Engineer: The target is a VTC domain-containing protein from an Actinomycetes bacterium: MSFRIEQKLQVVQSQMPVILDWIFSNGAVPLYPRRRINSIYFDTSSLHMYHDSNEGSLPRKKVRIRCYGECNHDSGDHFLETKISSVEGRYKTVEKCRDANRTRRLGAIDLQYGDIRPVLEVSYLREYFQVKDVRLTIDTNITYRSSEPLRVGRFVVPDENIAVEVKAPNETSLDYLGNEFPFPRIRFSKYARAIEALSIQILARNG

The starting design is a 78-residue minibinder: MDEKAERRMMSLIYYVRYVVDKVDRDGDVEKYADELEEAGRLFAKIKDPAERRRVGERIAEEFPDHPFLIDYLYGGDD

Modelled complex:
Amino acid sequence: MSFRIEQKLQVVQSQMPVILDWIFSNGAVPLYPRRRINSIYFDTSSLHMYHDSNEGSLPRKKVRIRCYGECNHDSGDHFLETKISSVEGRYKTVEKCRDANRTRRLGAIDLQYGDIRPVLEVSYLREYFQVKDVRLTIDTNITYRSSEPLRVGRFVVPDENIAVEVKAPNETSLDYLGNEFPFPRIRFSKYARAIEALSIQILARNG
Amino acid sequence: MDEKAERRMMSLIYYVRYVVDKVDRDGDVEKYADELEEAGRLFAKIKDPAERRRVGERIAEEFPDHPFLIDYLYGGDD
């Protein structure tokens, strides 16, 4: 089943009981065991990917290495994920990362952006639900951590907002969810929020 | 337990887990007292004694390492 409709929603923590009541009252069924998702985001030294995303430039990319499970887990698989937005559409590629530790230390070369290096890590707990024909994920316990070696400390900065993602097939109308779902549809980027929450000052140096 | 009661239990279990995850992250129960009291209020809305007992037992089974939950679930509005 392919999903043509994707929406991201930001929910404040005080509304967590409301969203849980809503999904379970509508017959939500857990799809997969919940898991921790850890993503290391890459960008240029001047944050060109971040700026392109804010400006809506095309083509643009997000690049991250993702793994699942607990911190300090080094036996699990790592996946290089590239999310591309272009005039032709939006695409996501996922491939197993053969040498994640090397890429984390040395960075990579991107054909569009040139030299890219780790900027930050995002970690969160993801819950997976089926609600009727819609797949819904709830991300909680979101934390941000800088990867920059020049930054003092390894501050873990929590984001108390809850991220909800809704994916629907062609034959499913989101008007049903929109009319019944009481939360505003706010664009939410964990990478952008992490840059802001960590007060990463690359923007001040380069722009 | 009927289908609606099961759905109420699942909603509360997931909310308690969400709050407990934050307590464990920060190592600080008092920081999340308001959220824990909200869980207590949701628990108190369960009027059927058999349902309340089953939900309470399920919470104890799901969170055996968090004994402070008893104070918030039963000490609030019971």

Where does it sit?

Analyst: Its first helix lies across the target's helical Met16, Pro17, Leu20 and Phe24, reaching neighboring strands and the charged Arg34, Glu127 and Glu160. All structures and outcomes here are predictions of the interface and its quality, untested by experiment.

Engineer: The first step mutates binder lysine 22 to leucine and lysine 45 to arginine. What happens?

Analyst: Lys22 hydrogen-bonds to target Gln13 and forms a salt bridge with Glu160; Lys45 has no stable contact. The calculation favors the pair, which becomes the parent sequence, the base for further mutations. Leu22 only grazes the target, and binder Arg25 loses a hydrogen bond, but binder Tyr18 and Glu35 now engage Gln13. Removing lysine may free that glutamine for other partners.

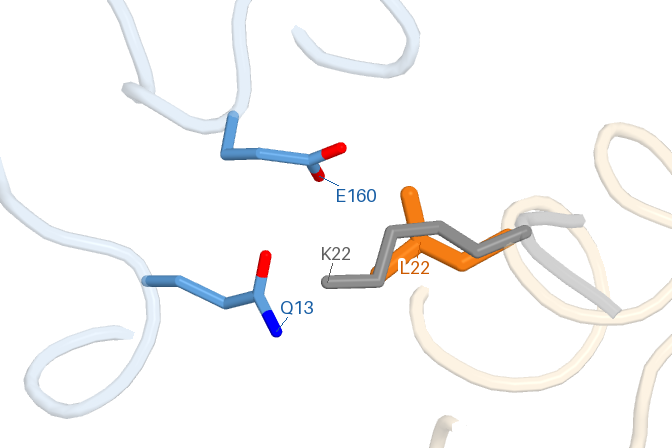
Lysine 22 to leucine, with the old side chain gray, the new one orange, and target Gln13 and Glu160 blue. Each close-up shows one of several predicted models, with close polar atoms joined by dashes; some don't hold up in repeat predictions, and the text doesn't count them.

Engineer: What about tyrosine 15 to isoleucine, arginine 25 to tyrosine and glutamate 38 to leucine?

Analyst: Tyr15 covers target Met16, Pro17 and Leu20, Arg25 meets Asn141 and pairs with Glu160, and Glu38 brushes Pro17. This step is strongly disfavored. No reliable placement emerges, perhaps because an aromatic contact and a salt bridge go together.

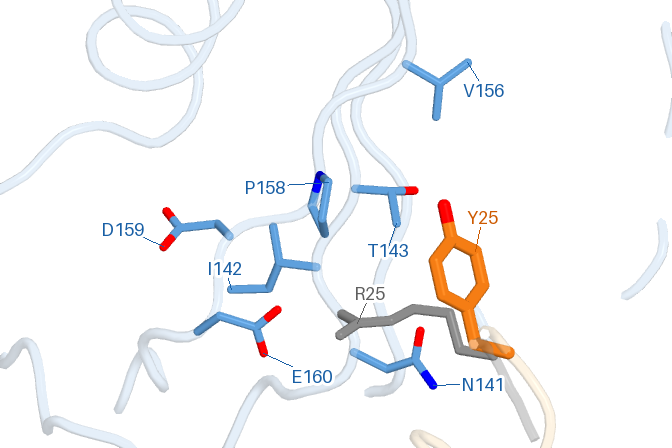
Arginine 25 to tyrosine, overlaid on the earlier pose near target Asn141, Pro158 and Glu160.

Engineer: And serine 11 to leucine, tyrosine 15 to lysine and arginine 17 to histidine?

Analyst: Ser11 touches target Phe24 and hydrogen-bonds to the target's Asp21 backbone. Tyr15 covers its hydrophobic patch, while Arg17 pairs with target Glu127 beside Arg34. The calculation heavily disfavors these mutations. The binder relocates and all three positions disengage; lysine plausibly suits that nonpolar patch poorly, though its effect isn't isolated.

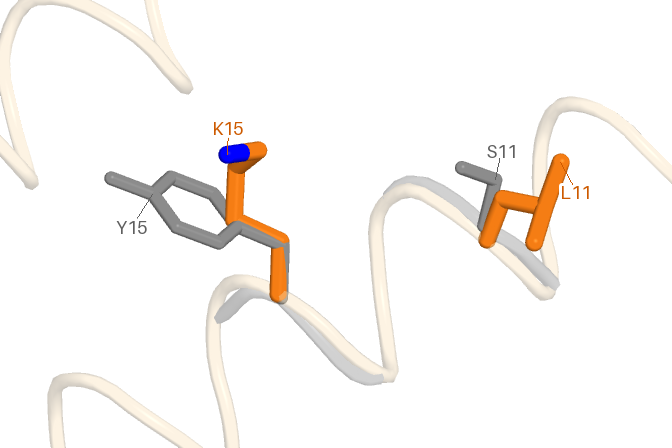
Tyrosine 15 to lysine and serine 11 to leucine, with the old binder superimposed on the new pose.

Engineer: How about arginine 7 to tyrosine with glutamate 38 to alanine?

Analyst: Arg7 rests on target Phe24 and hydrogen-bonds to the Ser25 backbone; Glu38 skims Pro17. The result is strongly disfavored. The pose shifts, neither new residue holds a contact, and binder Ser11 leaves Phe24. Losing the backbone bond may contribute.

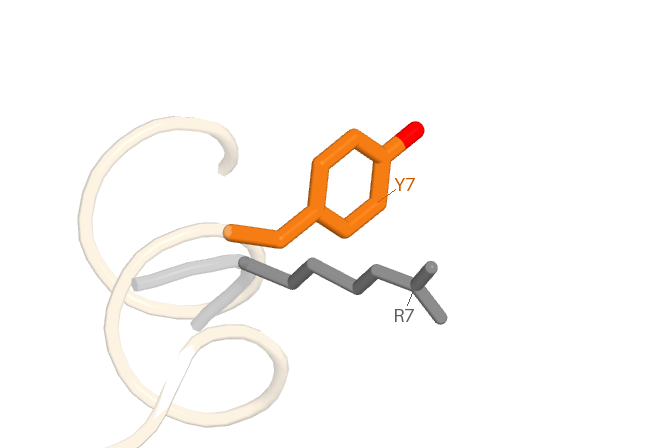
Arginine 7 to tyrosine, with the old binder aligned to the new pose.

Engineer: Tyrosine 18 to phenylalanine and glutamate 38 to methionine?

Analyst: Tyr18 sits among target Gln13, Met16, Thr140 and Ile162, with Glu38 just reaching Pro17. This pair is favored and joins the parent sequence. Contacts are unchanged, so the reason is uncertain, but shedding a hydroxyl and a charge may suit these partly nonpolar surroundings.

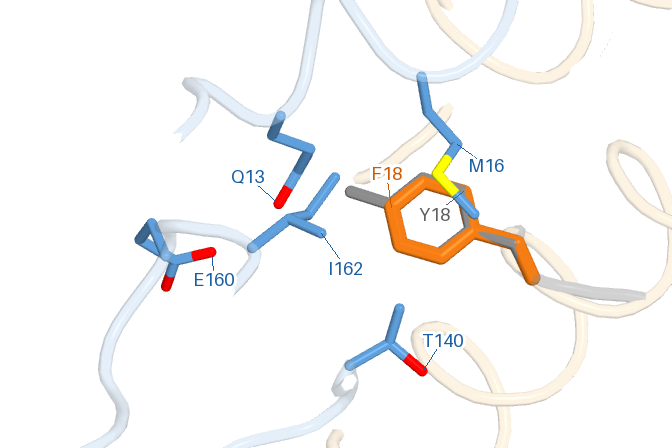
Tyrosine 18 to phenylalanine among target Gln13, Met16, Thr140 and Ile162.

Engineer: What follows from methionine 10 to phenylalanine and methionine 38 to tyrosine?

Analyst: Met10 leans on target Phe24, and Met38 grazes Pro17. The calculation disfavors this by a wide margin. The binder has no dependable pose; rigid rings may fit less readily than flexible methionines.

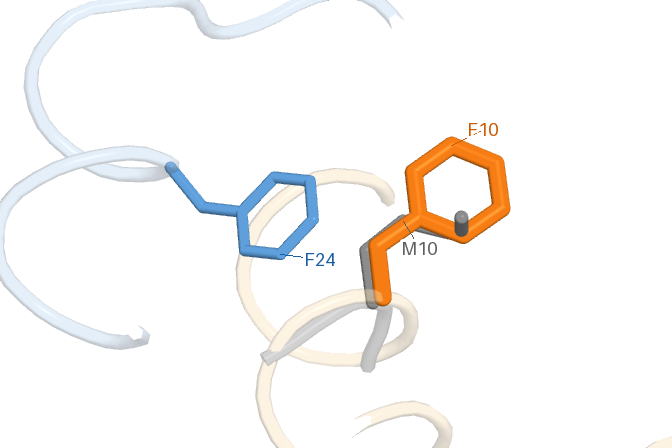
Methionine 10 to phenylalanine beside target Phe24.

Engineer: And arginine 17 to serine with leucine 22 to tyrosine?

Analyst: Arg17 bridges to target Glu127, while Leu22 touches Gln13. These mutations are sharply disfavored. The binder sits differently, with neither position engaged, possibly because the salt bridge helps locate the helix.

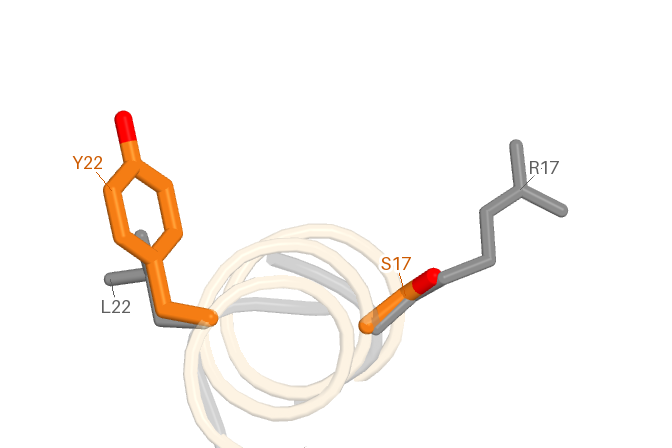
Arginine 17 to serine and leucine 22 to tyrosine, with the old binder placed on the new pose.

Engineer: Serine 11 to alanine and arginine 53 to lysine?

Analyst: Ser11 bonds to the target's Asp21 backbone and touches Phe24; Arg53 has no lasting contact. The calculation is about neutral, so the parent sequence stays. Ala11 nestles against target Leu20 and Phe24, which may offset the lost hydrogen bond.

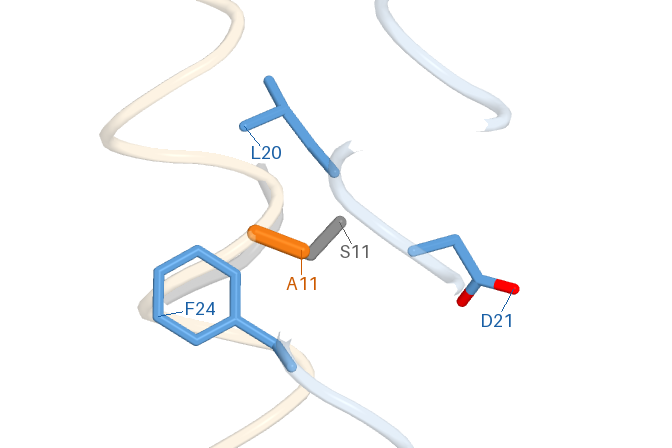
Serine 11 to alanine near target Leu20, Asp21 and Phe24.

Engineer: What of tyrosine 14 to methionine and arginine 17 to aspartate?

Analyst: Tyr14 spans target Leu20, Phe24, Glu127 and Phe129, and Arg17 pairs with that same glutamate. This step is heavily disfavored. Both positions lose contact in an altered pose. Aspartate could repel Glu127, and methionine lacks the ring's broad face.

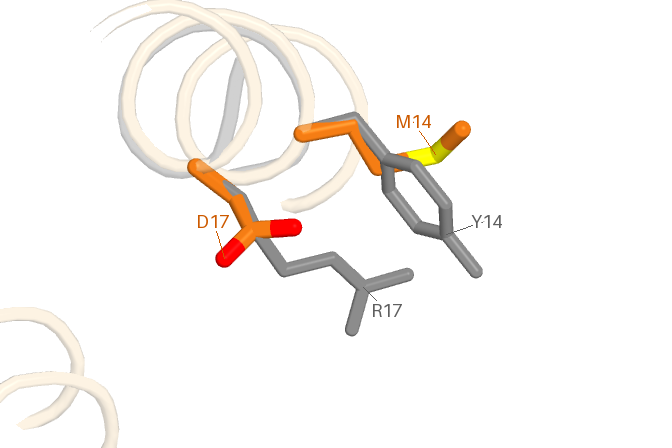
Tyrosine 14 to methionine and arginine 17 to aspartate, with the old binder overlaid on the new pose.

Engineer: Phenylalanine 18 to leucine with arginine 25 to tyrosine?

Analyst: Phe18 contacts target Gln13, Met16, Thr140 and Ile162; Arg25 meets Asn141 and Glu160. The calculation strongly disfavors the pair. The binder moves and neither replacement engages, which could reflect the missing ring, the missing charge or both.

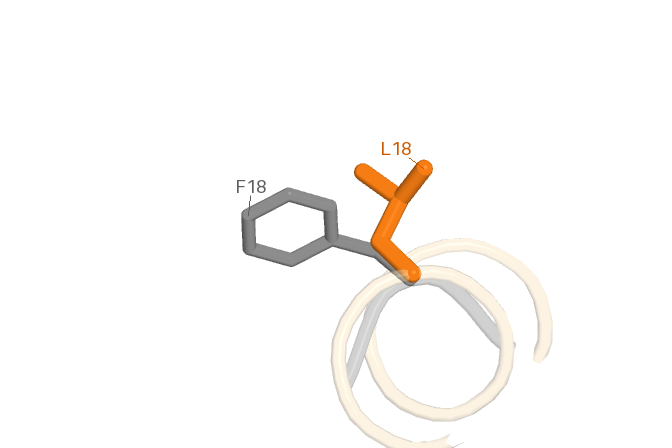
Phenylalanine 18 to leucine, with the old binder superimposed on the new pose.

Engineer: How do arginine 7 to asparagine, arginine 53 to lysine and glycine 75 to alanine fare?

Analyst: Arg7 contacts target Phe24 and the Ser25 backbone; the others have no steady partner. This combination is favored and becomes the parent sequence. Asn7 stays against Phe24 and now hydrogen-bonds to that residue's backbone. A shorter side chain may be easier to hold in place, though Lys53 and Ala75 could contribute without touching the target.

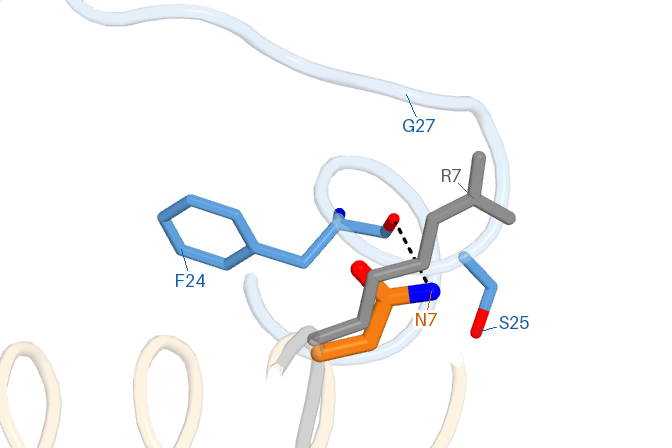
Arginine 7 to asparagine near target Phe24, Ser25 and Gly27.

Engineer: And binder aspartate 21 to alanine with valine 55 to threonine?

Analyst: Binder Asp21 forms a salt bridge with target Arg34, touches Leu125 and makes a backbone hydrogen bond to Asn141; Val55 has no stable contact. The step is neither favored nor disfavored, and isn't kept. Ala21 retains the backbone bond, while binder Tyr14 gains target Pro30 and binder Arg17 a backbone bond to Arg34, perhaps compensating.

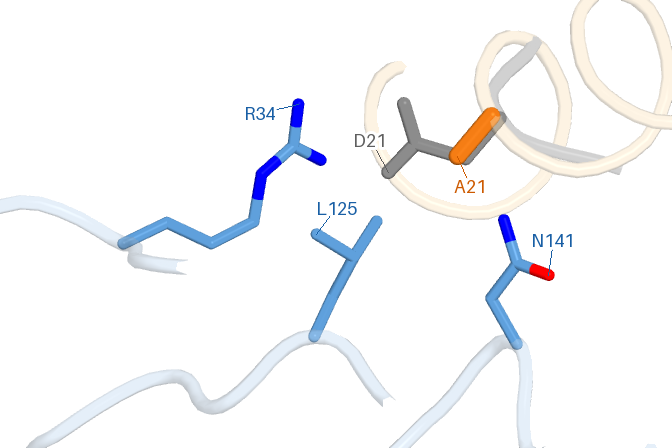
Aspartate 21 to alanine near target Arg34, Leu125 and Asn141.

Engineer: Asparagine 7 to tyrosine and arginine 17 to histidine?

Analyst: Asn7 bonds to target Phe24, and Arg17 to Glu127. The calculation disfavors this pair. Tyr7 lies against target Phe24, Ser25 and Gly27 without the hydrogen bond, and His17 holds no contact. The added packing apparently cannot replace those polar links.

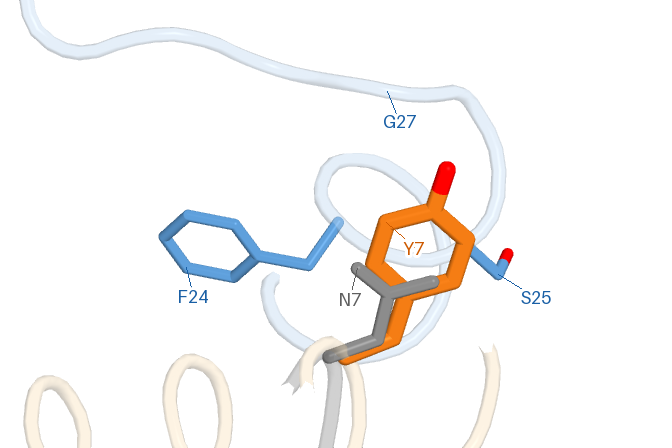
Asparagine 7 to tyrosine beside target Phe24, Ser25 and Gly27.

Engineer: What about asparagine 7 to leucine with serine 11 to threonine?

Analyst: Asn7 and Ser11 bond to the target backbone at Phe24 and Asp21, respectively. The outcome is about level, leaving the parent sequence unchanged. Leu7 rests on target Phe24 and Ser25, and Thr11 bonds to target Asp21. Binder Arg45 also pairs with that aspartate, while binder Met38 and Leu42 meet Pro17, possibly balancing the lost Asn7 bond.

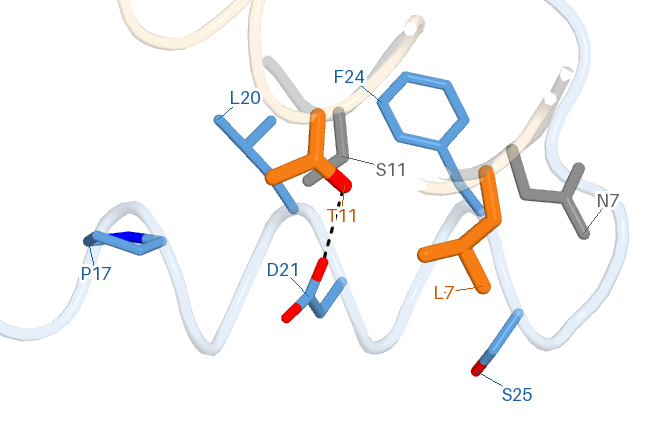
Serine 11 to threonine and asparagine 7 to leucine near target Leu20, Asp21, Phe24 and Ser25.

Engineer: Methionine 10 to phenylalanine and leucine 22 to arginine?

Analyst: Met10 touches target Phe24; Leu22 skims Gln13 and Asn141. This step is disfavored. Phe10 keeps its partner and Arg22 bonds to both Gln13 and Glu160, yet binder Phe18 loses Gln13. Arginine may compete for that glutamine, as lysine seems to, but Phe10 could also be responsible.

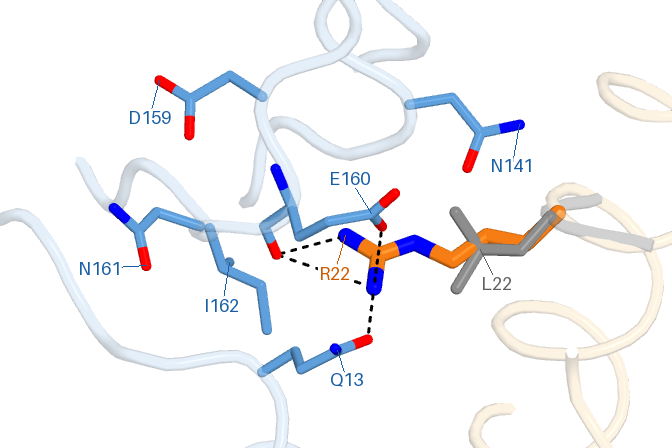
Leucine 22 to arginine near target Gln13, Asn141 and Glu160.

Engineer: And phenylalanine 18 to histidine with glutamate 35 to isoleucine?

Analyst: Phe18 lies among target Gln13, Met16, Thr140 and Ile162, and Glu35 hydrogen-bonds to Gln13. The calculation disfavors these mutations. His18 bonds to Gln13 but loses Ile162, while Ile35 merely touches Gln13. The smaller, more polar ring may fill this pocket less well.

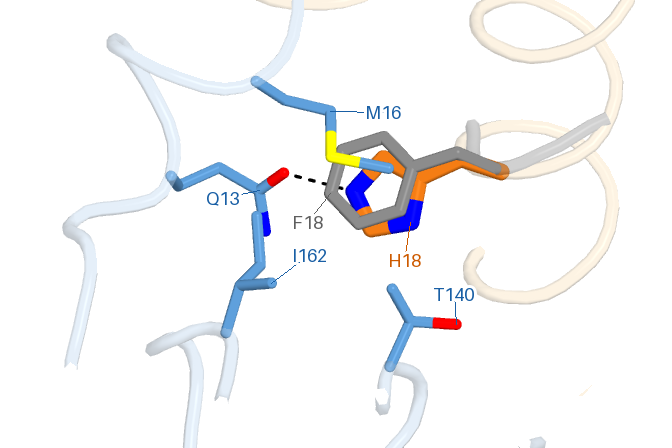
Phenylalanine 18 to histidine among target Gln13, Met16, Thr140 and Ile162.

Engineer: Tyrosine 15 to leucine and leucine 22 to glycine?

Analyst: Tyr15 covers target Met16, Pro17 and Leu20; Leu22 lightly contacts Gln13 and Asn141. The pair is strongly disfavored. No trustworthy placement results. Leucine may cover too little of the patch, and glycine may loosen the helix.

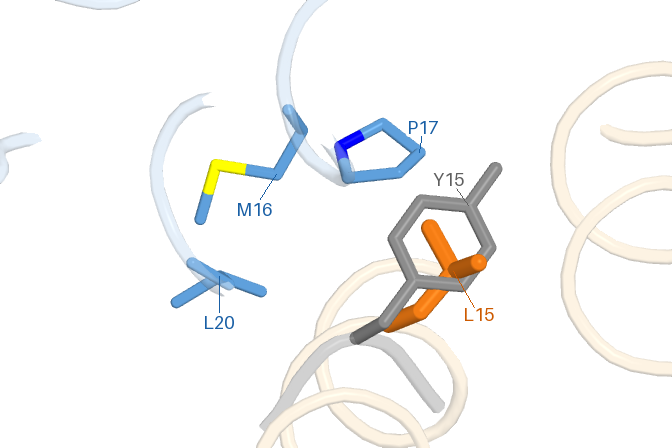
Tyrosine 15 to leucine, overlaid on the earlier pose beside target Met16, Pro17 and Leu20.

Engineer: Which design comes out best overall?

Analyst: The one carrying Asn7, Phe18, Leu22, Met38, Arg45, Lys53 and Ala75. It is strongly favored over the start, with a confidently predicted interface: MDEKAENRMMSLIYYVRFVVDLVDRDGDVEKYADELEMAGRLFARIKDPAERKRVGERIAEEFPDHPFLIDYLYAGDD

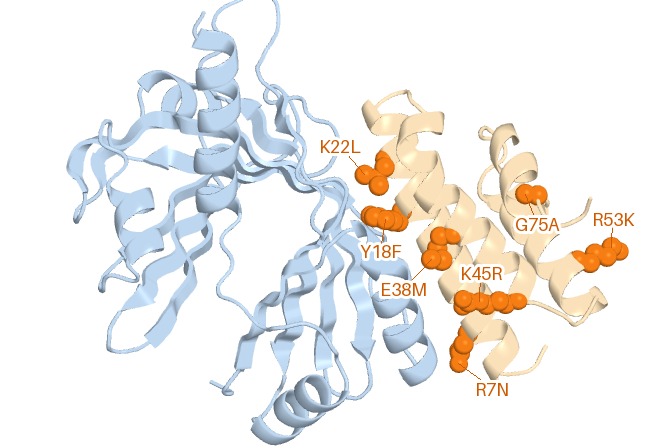
The final complex, with the target pale blue, the binder pale orange and side chains differing from the start as orange spheres.

Engineer: So what does this target want from a binder?

Analyst: The predictions favor a helix with aromatic side chains at binder positions 14, 15 and 18, covering target Met16, Pro17, Leu20, Phe24 and Ile162. Around them, binder Arg17 pairs with target Glu127, Asn7 and Met10 meet Phe24, Arg25 rests on Asn141 and Pro158, and Glu35 bonds to Gln13. Leucine suits position 22, position 11 accepts small residues, and the salt bridge from binder Asp21 appears dispensable.

The calculation argues against replacing those rings with smaller or charged residues, removing Arg17, or putting phenylalanine at 10 or tyrosine at 25. Since every step combines mutations, each of these preferences remains an inference.